The surface covered by this binder, on an AraC family transcriptional regulator from a Bacteroidota bacterium, is built from helices and their adjoining loops. It includes a nonpolar stretch of cysteine, leucine and methionine, a histidine and tyrosine pair, and scattered charges of both signs.

The target sequence, possibly one domain of the protein: MNYSMNEYKTIYLQDMLCNCCKRLLQMLLKEDNIEYIKVDMGTIVFSLDVDNETINTFLKKNKFKQIEDKNKIIVEQIKIAVIELVHYANNNNSIIRNSDYLMEKIGKSYQQLSNIFSEHEDQTLEKFIIAHKIEKSKRLLIQNELTLSEIAFQMGYSSVQYLSNQFKKTTGQTVSEFKKMENPNIKALDEI

The starting design, an 87-residue minibinder with three helices: MSDDDGRLLRPLRELAQEILKALVKALKKRRERGEDDSSTAEMRKLLKKLRKALDSDDDDDDREAELMRIFFRNPELIDEVFEEAEQ

Folding the sequences together gives this model.
Amino acid sequence: MNYSMNEYKTIYLQDMLCNCCKRLLQMLLKEDNIEYIKVDMGTIVFSLDVDNETINTFLKKNKFKQIEDKNKIIVEQIKIAVIELVHYANNNNSIIRNSDYLMEKIGKSYQQLSNIFSEHEDQTLEKFIIAHKIEKSKRLLIQNELTLSEIAFQMGYSSVQYLSNQFKKTTGQTVSEFKKMENPNIKALDEI
Amino acid sequence: MSDDDGRLLRPLRELAQEILKALVKALKKRRERGEDDSSTAEMRKLLKKLRKALDSDDDDDDREAELMRIFFRNPELIDEVFEEAEQ
Repeated sequence: MNYSMNEYKTIYLQDMLCNCCKRLLQMLLKEDNIEYIKVDMGTIVFSLDVDNETINTFLKKNKFKQIEDKNKIIVEQIKIAVIELVHYANNNNSIIRNSDYLMEKIGKSYQQLSNIFSEHEDQTLEKFIIAHKIEKSKRLLIQNELTLSEIAFQMGYSSVQYLSNQFKKTTGQTVSEFKKMENPNIKALDEI
Repeated sequence: MSDDDGRLLRPLRELAQEILKALVKALKKRRERGEDDSSTAEMRKLLKKLRKALDSDDDDDDREAELMRIFFRNPELIDEVFEEAEQ
């Protein structure tokens, strides 16, 4: 049995970086009575029976930004993979290197992914990953259910000192200063 | 207000209403169990933000943007809320 994607139409969307986005897409597709095979973060898979005019009208009507450029699709896949690893993993993924996960999921070497990312984004892939880990650390600090050592381990840092240095470098605040704030600054996933 | 303004606003409001329903249900269950931890406090903050965004009289584009921002700021919490409401 051949699982070739030539039998399907895959649509890649920009900035659909959360599970709420999946729910929104499913709601809108149902409202317009458009059948789909699958909806994931950043993707909709249609059967070939759904014509391109129907798809294009749906995307324009709802202001979705379709990505058609191969390298821009890879950048979005990188962002989704980082978000999945850092924010949506139920278990701590500290034993899975970020580079190994990205290479396995996307099927390109880390150097290729890093180069493609840097060409299309205003930051390096490494800085992007760090920014997400720090944003998740902020959320864990607010929850106040883990020690700083446990947070460092969960985020894949070798020590509390590395986490603390990265936190200050990234946010401009120490962990202690952040914990004292009444209204801490939490970034949306698409702002990172 | 034009008919084509805020085309996503209605479905975003519908999703926000579904999240609110799940929040109320999850918070009720936590109250019955005597739970009042940091996660419960975050759920109450999310409830307040969503109600404020839904009651806003800003223009439709700003209302859409605020709802999307709330969703993107609370990705894990919203999943937790739906899971807990279904238990």

All structures and binding effects here come from computation, with no laboratory measurement. Each candidate is made from the best design so far and compared with it.

## L15N, P75N and F82Y

What happens when three nonpolar binder residues become more polar? Leu15 rests against the target's Cys20, Arg23 and Met27, Pro75 against its Tyr88 and Leu189, and Phe82 against its Arg23.

Prediction: Modelled affinity falls sharply. The binder cannot be placed reliably, so there are no new contacts to inspect. Lost nonpolar packing is a plausible cause.

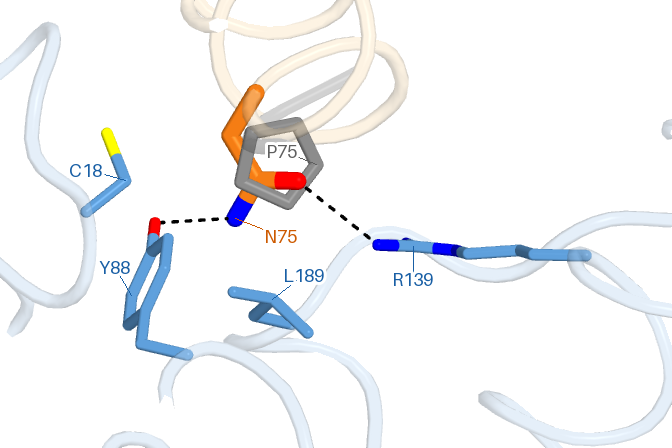
P75N near target Tyr88 and Leu189, with the old side chain gray, the new one orange and target residues blue. These views use one predicted model apiece and draw its polar contacts as dashes; some don't hold up in repeat predictions, and the text doesn't count them.

## R10H, R73D and E76N

How does the interface respond to rearranged charges? Binder Arg10 and Glu76 form salt bridges with target Glu31 and Lys136, respectively. Binder Arg73 hydrogen-bonds with target Arg139 and Ile186 and touches Ala188.

Prediction: This candidate is predicted to bind much more weakly. Asp73 pairs with target Arg139, but His10 has no lasting partner and Asn76 only grazes target Tyr88. The new salt bridge probably cannot repay the lost interactions.

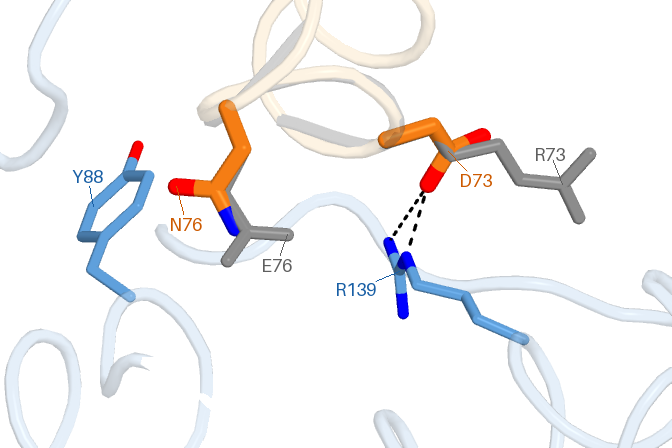
R73D and E76N near target Tyr88 and Arg139, with the old binder overlaid on the new pose.

## L15F, I19M and D37E

What about mutations that keep each residue's general character? Binder Leu15 lies on target Cys20, Arg23 and Met27, while Ile19 brushes that cysteine. Binder Asp37 sits near the like-charged target Glu145.

Prediction: The set is predicted to be deleterious. Phe15 keeps the same partners, Met19 and Glu37 make no consistent contact, and binder Ser38 loses target Gln143. The bulkier ring may shift the fit.

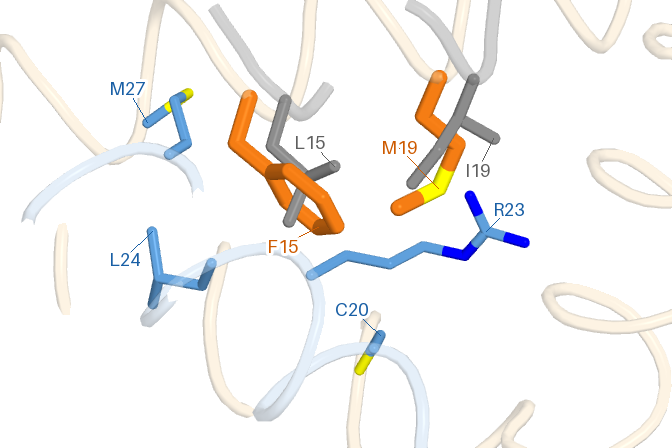
L15F and I19M with target Cys20, Arg23, Leu24 and Met27.

## P11W

What does a large aromatic do in place of binder Pro11, which touches target Leu28 from the first helix?

Prediction: The mutation is predicted to be neutral, so proline stays. Trp11 reaches target Met27 and Glu31 as well as Leu28, a reminder that broader contact need not raise predicted affinity.

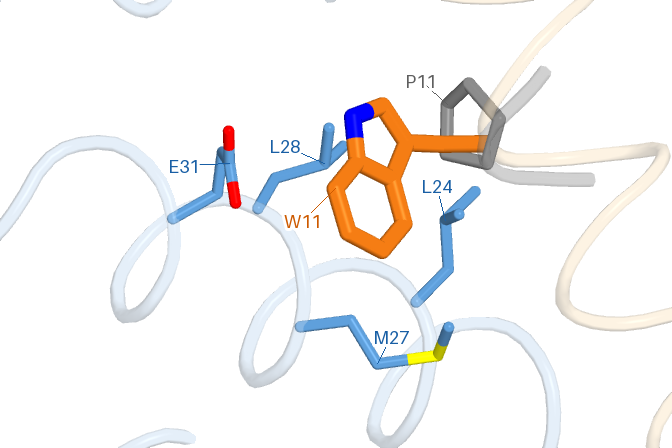
P11W beside target Met27, Leu28 and Glu31.

## L12V, F72V and F82W

Does hydrophobic side chain size matter here? Binder Leu12 touches target Leu24, and binder Phe82 touches target Arg23. Binder Phe72 nestles among target Leu17, Cys18, Cys21, Ala188 and Asp190, its backbone hydrogen-bonded to that of Leu189.

Prediction: Predicted affinity falls steeply. Val12 keeps its partner and Trp82 adds target Cys20, but Val72 retains only target Cys18 and Ala188, without the backbone bond. That loss seems the likeliest cause.

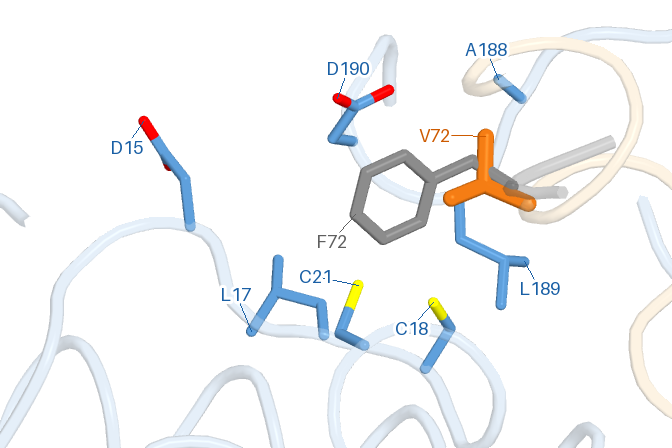
F72V among target Cys18, Cys21, Ala188, Leu189 and Asp190.

## P11I and E42I

How do two isoleucines fare? They replace binder Pro11, next to target Leu28, and Glu42 in the binder's second helix, next to target Ile142.

Prediction: The candidate is predicted to bind more tightly, and both mutations carry forward. Ile11 spans target Met27, Leu28 and Glu31, while Ile42 meets target Ile142 and Gln143. Binder Leu15 and Met68 also gain contact with target Leu24. Better nonpolar packing may explain it, though neither mutation can be credited alone, and tryptophan at 11 reached the same partners without benefit.

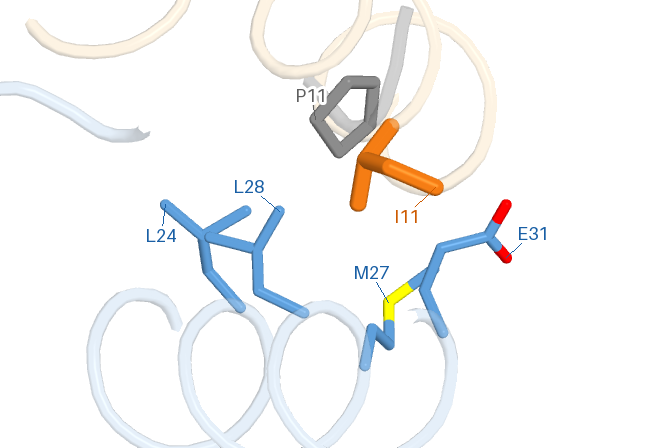
P11I beside target Leu24, Met27, Leu28 and Glu31.

## P75F

What if Pro75, which meets target Tyr88 and Leu189 from the binder's third helix, becomes phenylalanine?

Prediction: Predicted affinity rises, and P75F joins the best design so far. The ring keeps both partners and adds target Cys18 and His87. Nearby, binder Glu76 and Asp79 gain hydrogen bonds to target His87 and Tyr88, respectively. Phenylalanine probably fills this partly aromatic patch better, and removing a proline may also ease the helix.

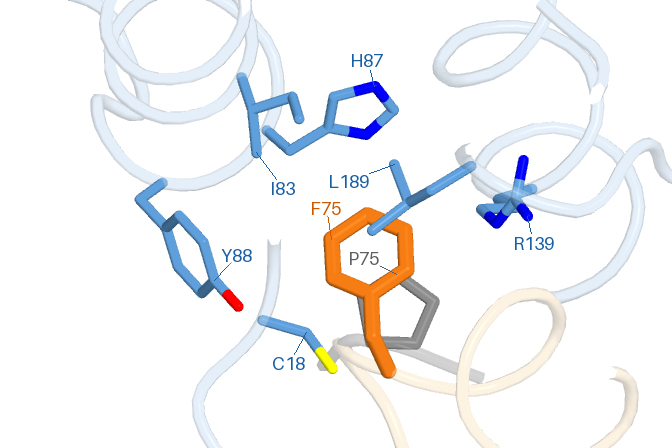
P75F among target Cys18, His87, Tyr88 and Leu189.

## F72R, R73K and E76D

What comes of trading a ring for a charge, alongside two conservative swaps? Binder Phe72 contacts target Cys18, Cys21 and Ala188 through Asp190. Binder Arg73 engages target Arg139, Ile186, Ala188 and Glu191, and binder Glu76 engages target His87 and Lys136.

Prediction: Together these are predicted to be beneficial, and all are kept. Arg72 preserves the backbone bond to target Leu189, forms a salt bridge with Asp190 and hydrogen-bonds to the backbone of Asp15. Lys73 holds its predecessor's partners except Glu191, and Asp76 pairs with target Arg139. Well-matched charges plausibly outweigh the lost ring packing.

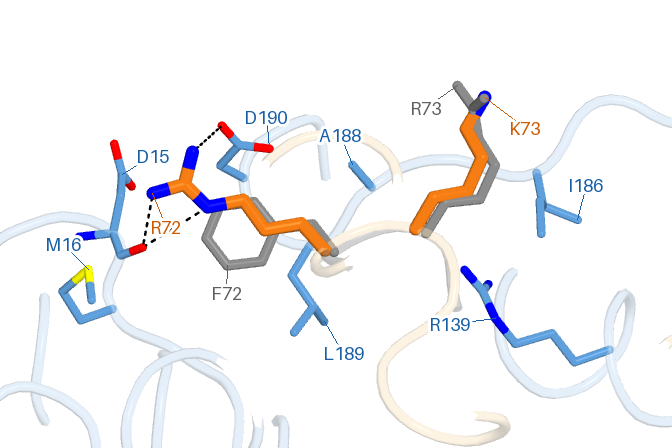
F72R and R73K with target Asp15, Arg139, Ile186, Leu189 and Asp190.

## L12M

Does flexible methionine differ from binder Leu12 as a partner for target Leu24?

Prediction: Predicted affinity holds steady, and leucine remains. Met12 touches the same residue, suggesting that either nonpolar side chain serves.

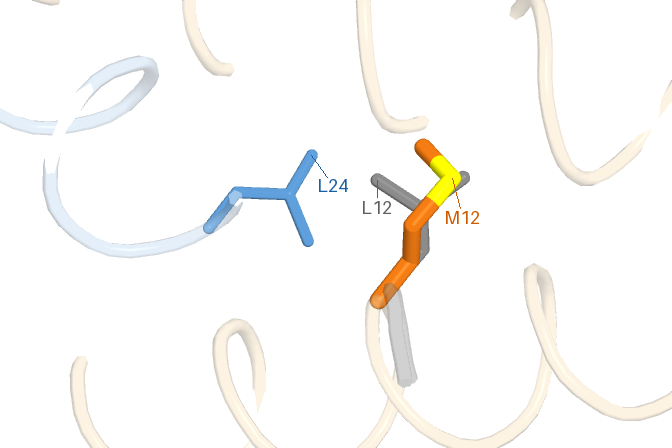
L12M beside target Leu24.

## S38N

What does an amide do at binder Ser38, which lies against target Gln143?

Prediction: S38N is predicted to be neutral and is set aside. Asn38 keeps that contact and hydrogen-bonds to the backbone of target Ile142, perhaps merely replacing a bond to water.

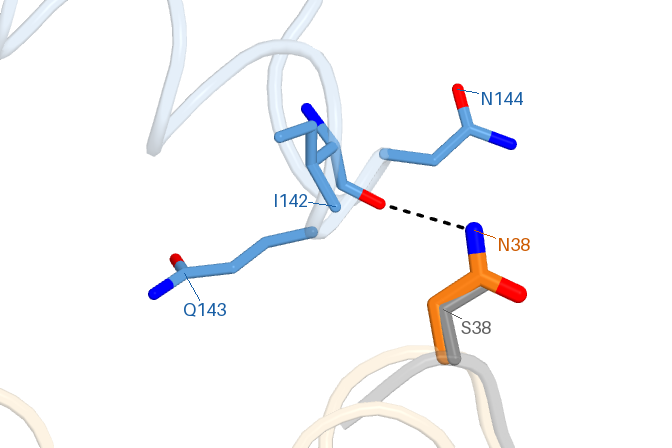
S38N near target Ile142, Gln143 and Asn144.

## E14M, S39N and F75D

What follows from removing one acid, adding another and enlarging a serine? Binder Glu14 skims target Met27, and binder Ser39 skims target Gln143 and Glu145. Binder Phe75 sits against target His87, Tyr88 and Leu189.

Prediction: The result is predicted to bind far more weakly. Met14 and Asn39 engage their neighbors more fully, and Asp75 hydrogen-bonds to target Asn19, Cys20 and Tyr88, but leaves His87 and Leu189. Burying a charge where the ring sat probably costs more than these bonds return.

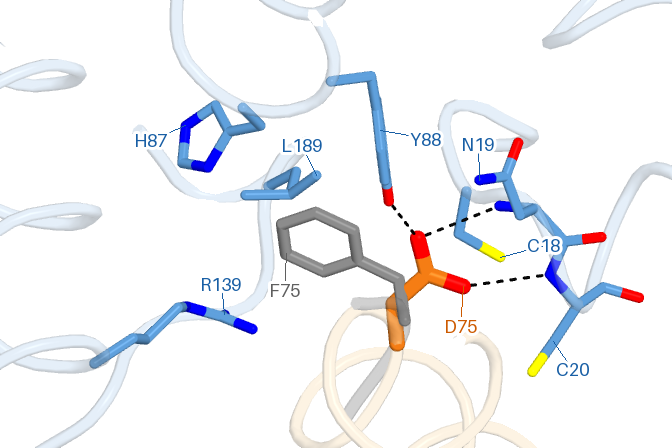
F75D among target Asn19, Cys20, His87, Tyr88 and Leu189.

## R13K

Does it matter which base occupies binder position 13, where arginine has no stable target contact?

Prediction: The candidate is predicted to bind about as tightly, and Arg13 stays. Lysine keeps the charge and likewise finds no partner.

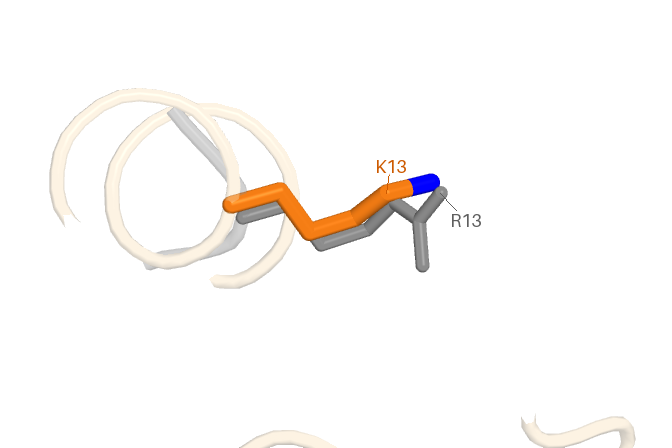
R13K, with no target residue close enough to draw.

## K21A and L47A

What is the effect of trimming binder Lys21 and Leu47, neither in regular contact with the target?

Prediction: The pair is predicted to be neutral and is not adopted. Both alanines also stay off the interface, which likely explains the indifference.

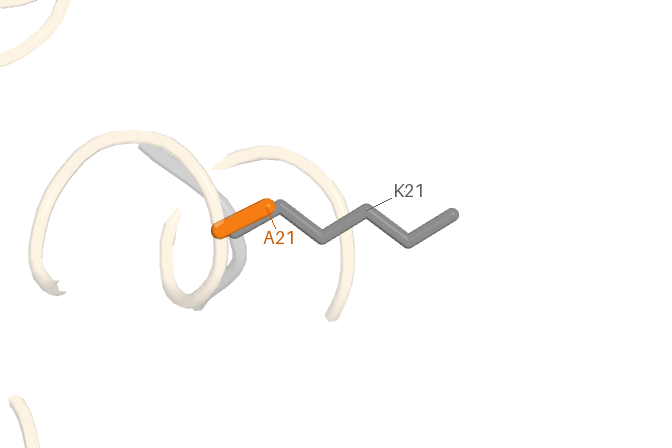
K21A, with no target residue within drawing range.

## R7T and D58E

How do a shorter side chain and a longer acid play out? Binder Arg7 pairs with target Asp32 and hydrogen-bonds to Asn62, but lies near the positive Lys61. Asp58, in a binder loop, has no settled target contact.

Prediction: Predicted affinity is essentially unchanged, and neither is kept. Thr7 touches target Lys61, while Glu58 remains unengaged. Relief from repulsion may offset the lost bonds.

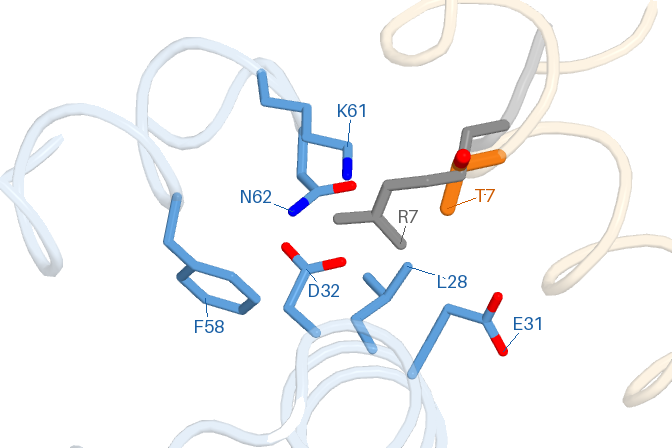
R7T near target Asp32, Lys61 and Asn62.

## S39R, I42Q and E86A

What if the second helix becomes more polar and the third loses an acid? Binder Ser39 lightly contacts target Gln143 and Glu145, binder Ile42 meets target Ile142 and Gln143, and binder Glu86 has no regular partner.

Prediction: These are predicted to be neutral, leaving the best design so far in place. Arg39 touches target Gln143, Gln42 retains target Ile142, and Ala86 stays free. Position 42 apparently need not be hydrophobic, though the other mutations could be compensating.

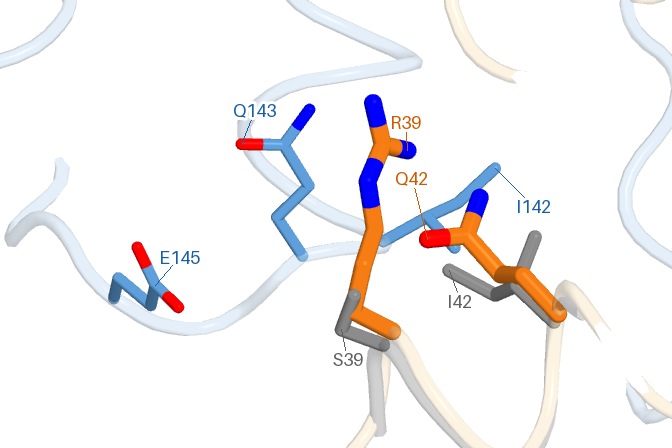
I42Q and S39R with target Ile142, Gln143 and Glu145.

## I11K, F71V and R72E

What do an added charge, a smaller side chain and a charge reversal do together? Binder Ile11 covers target Met27, Leu28 and Glu31, and binder Phe71 touches target Cys20. Binder Arg72 bonds with target Asp15, Leu189 and Asp190.

Prediction: The combination is predicted to be strongly deleterious. Lys11 adds a salt bridge to target Glu31 and Val71 still reaches target Cys20, but Glu72 loses arginine's bonds and faces the negative target Asp190. That reversal is probably a major cost, although it is not tested alone.

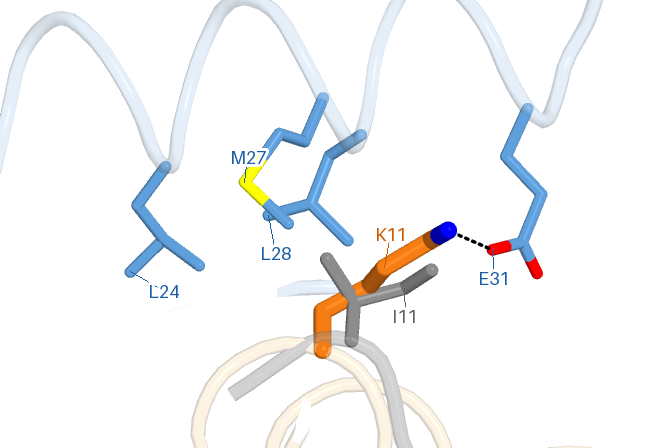
I11K beside target Met27, Leu28 and Glu31.

## The resulting design

The best design overall carries P11I, E42I, F72R, R73K, P75F and E76D. It is predicted to bind far more tightly than the start, with a confidently modelled interface.

Its sequence: MSDDDGRLLRILRELAQEILKALVKALKKRRERGEDDSSTAIMRKLLKKLRKALDSDDDDDDREAELMRIFRKNFDLIDEVFEEAEQ

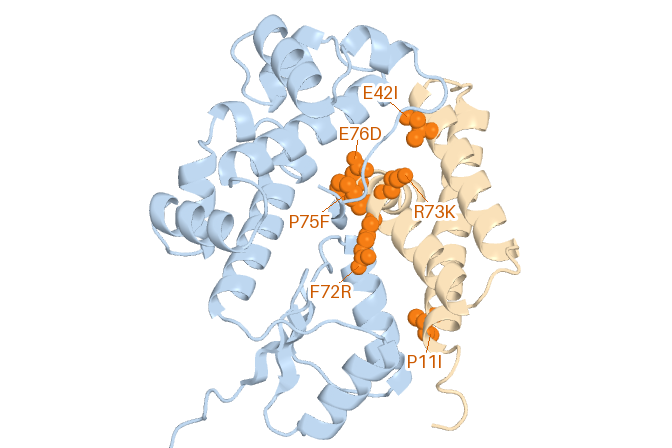
The whole final complex, with the target pale blue, the binder pale orange and side chains that differ from the start as orange spheres.

## What this target wants

The predictions favor a nonpolar face on the binder's first helix, with Ile11, Leu12 and Leu15 covering the target's Cys20, Leu24, Met27 and Leu28. Aromatic bulk there shows no advantage. On the third helix they favor phenylalanine at 75, against target His87, Tyr88 and Leu189, the only gain traced to a single mutation.

Around these patches, the predictions favor complementary charges: binder Arg72 by target Asp190, with its backbone bond to Leu189 intact, an acid at 76 by target Arg139 or Lys136, and binder Arg10 by target Glu31. Position 73 is best left basic. This evidence comes from grouped mutations, so the individual roles are less certain.

The changes to avoid appear to be small polar residues at binder positions 15 and 75, valine or an acid at 72, and removal of several salt bridges at once. Positions 7, 13, 21, 38 and 47 tolerate the mutations tried, with no predicted gain.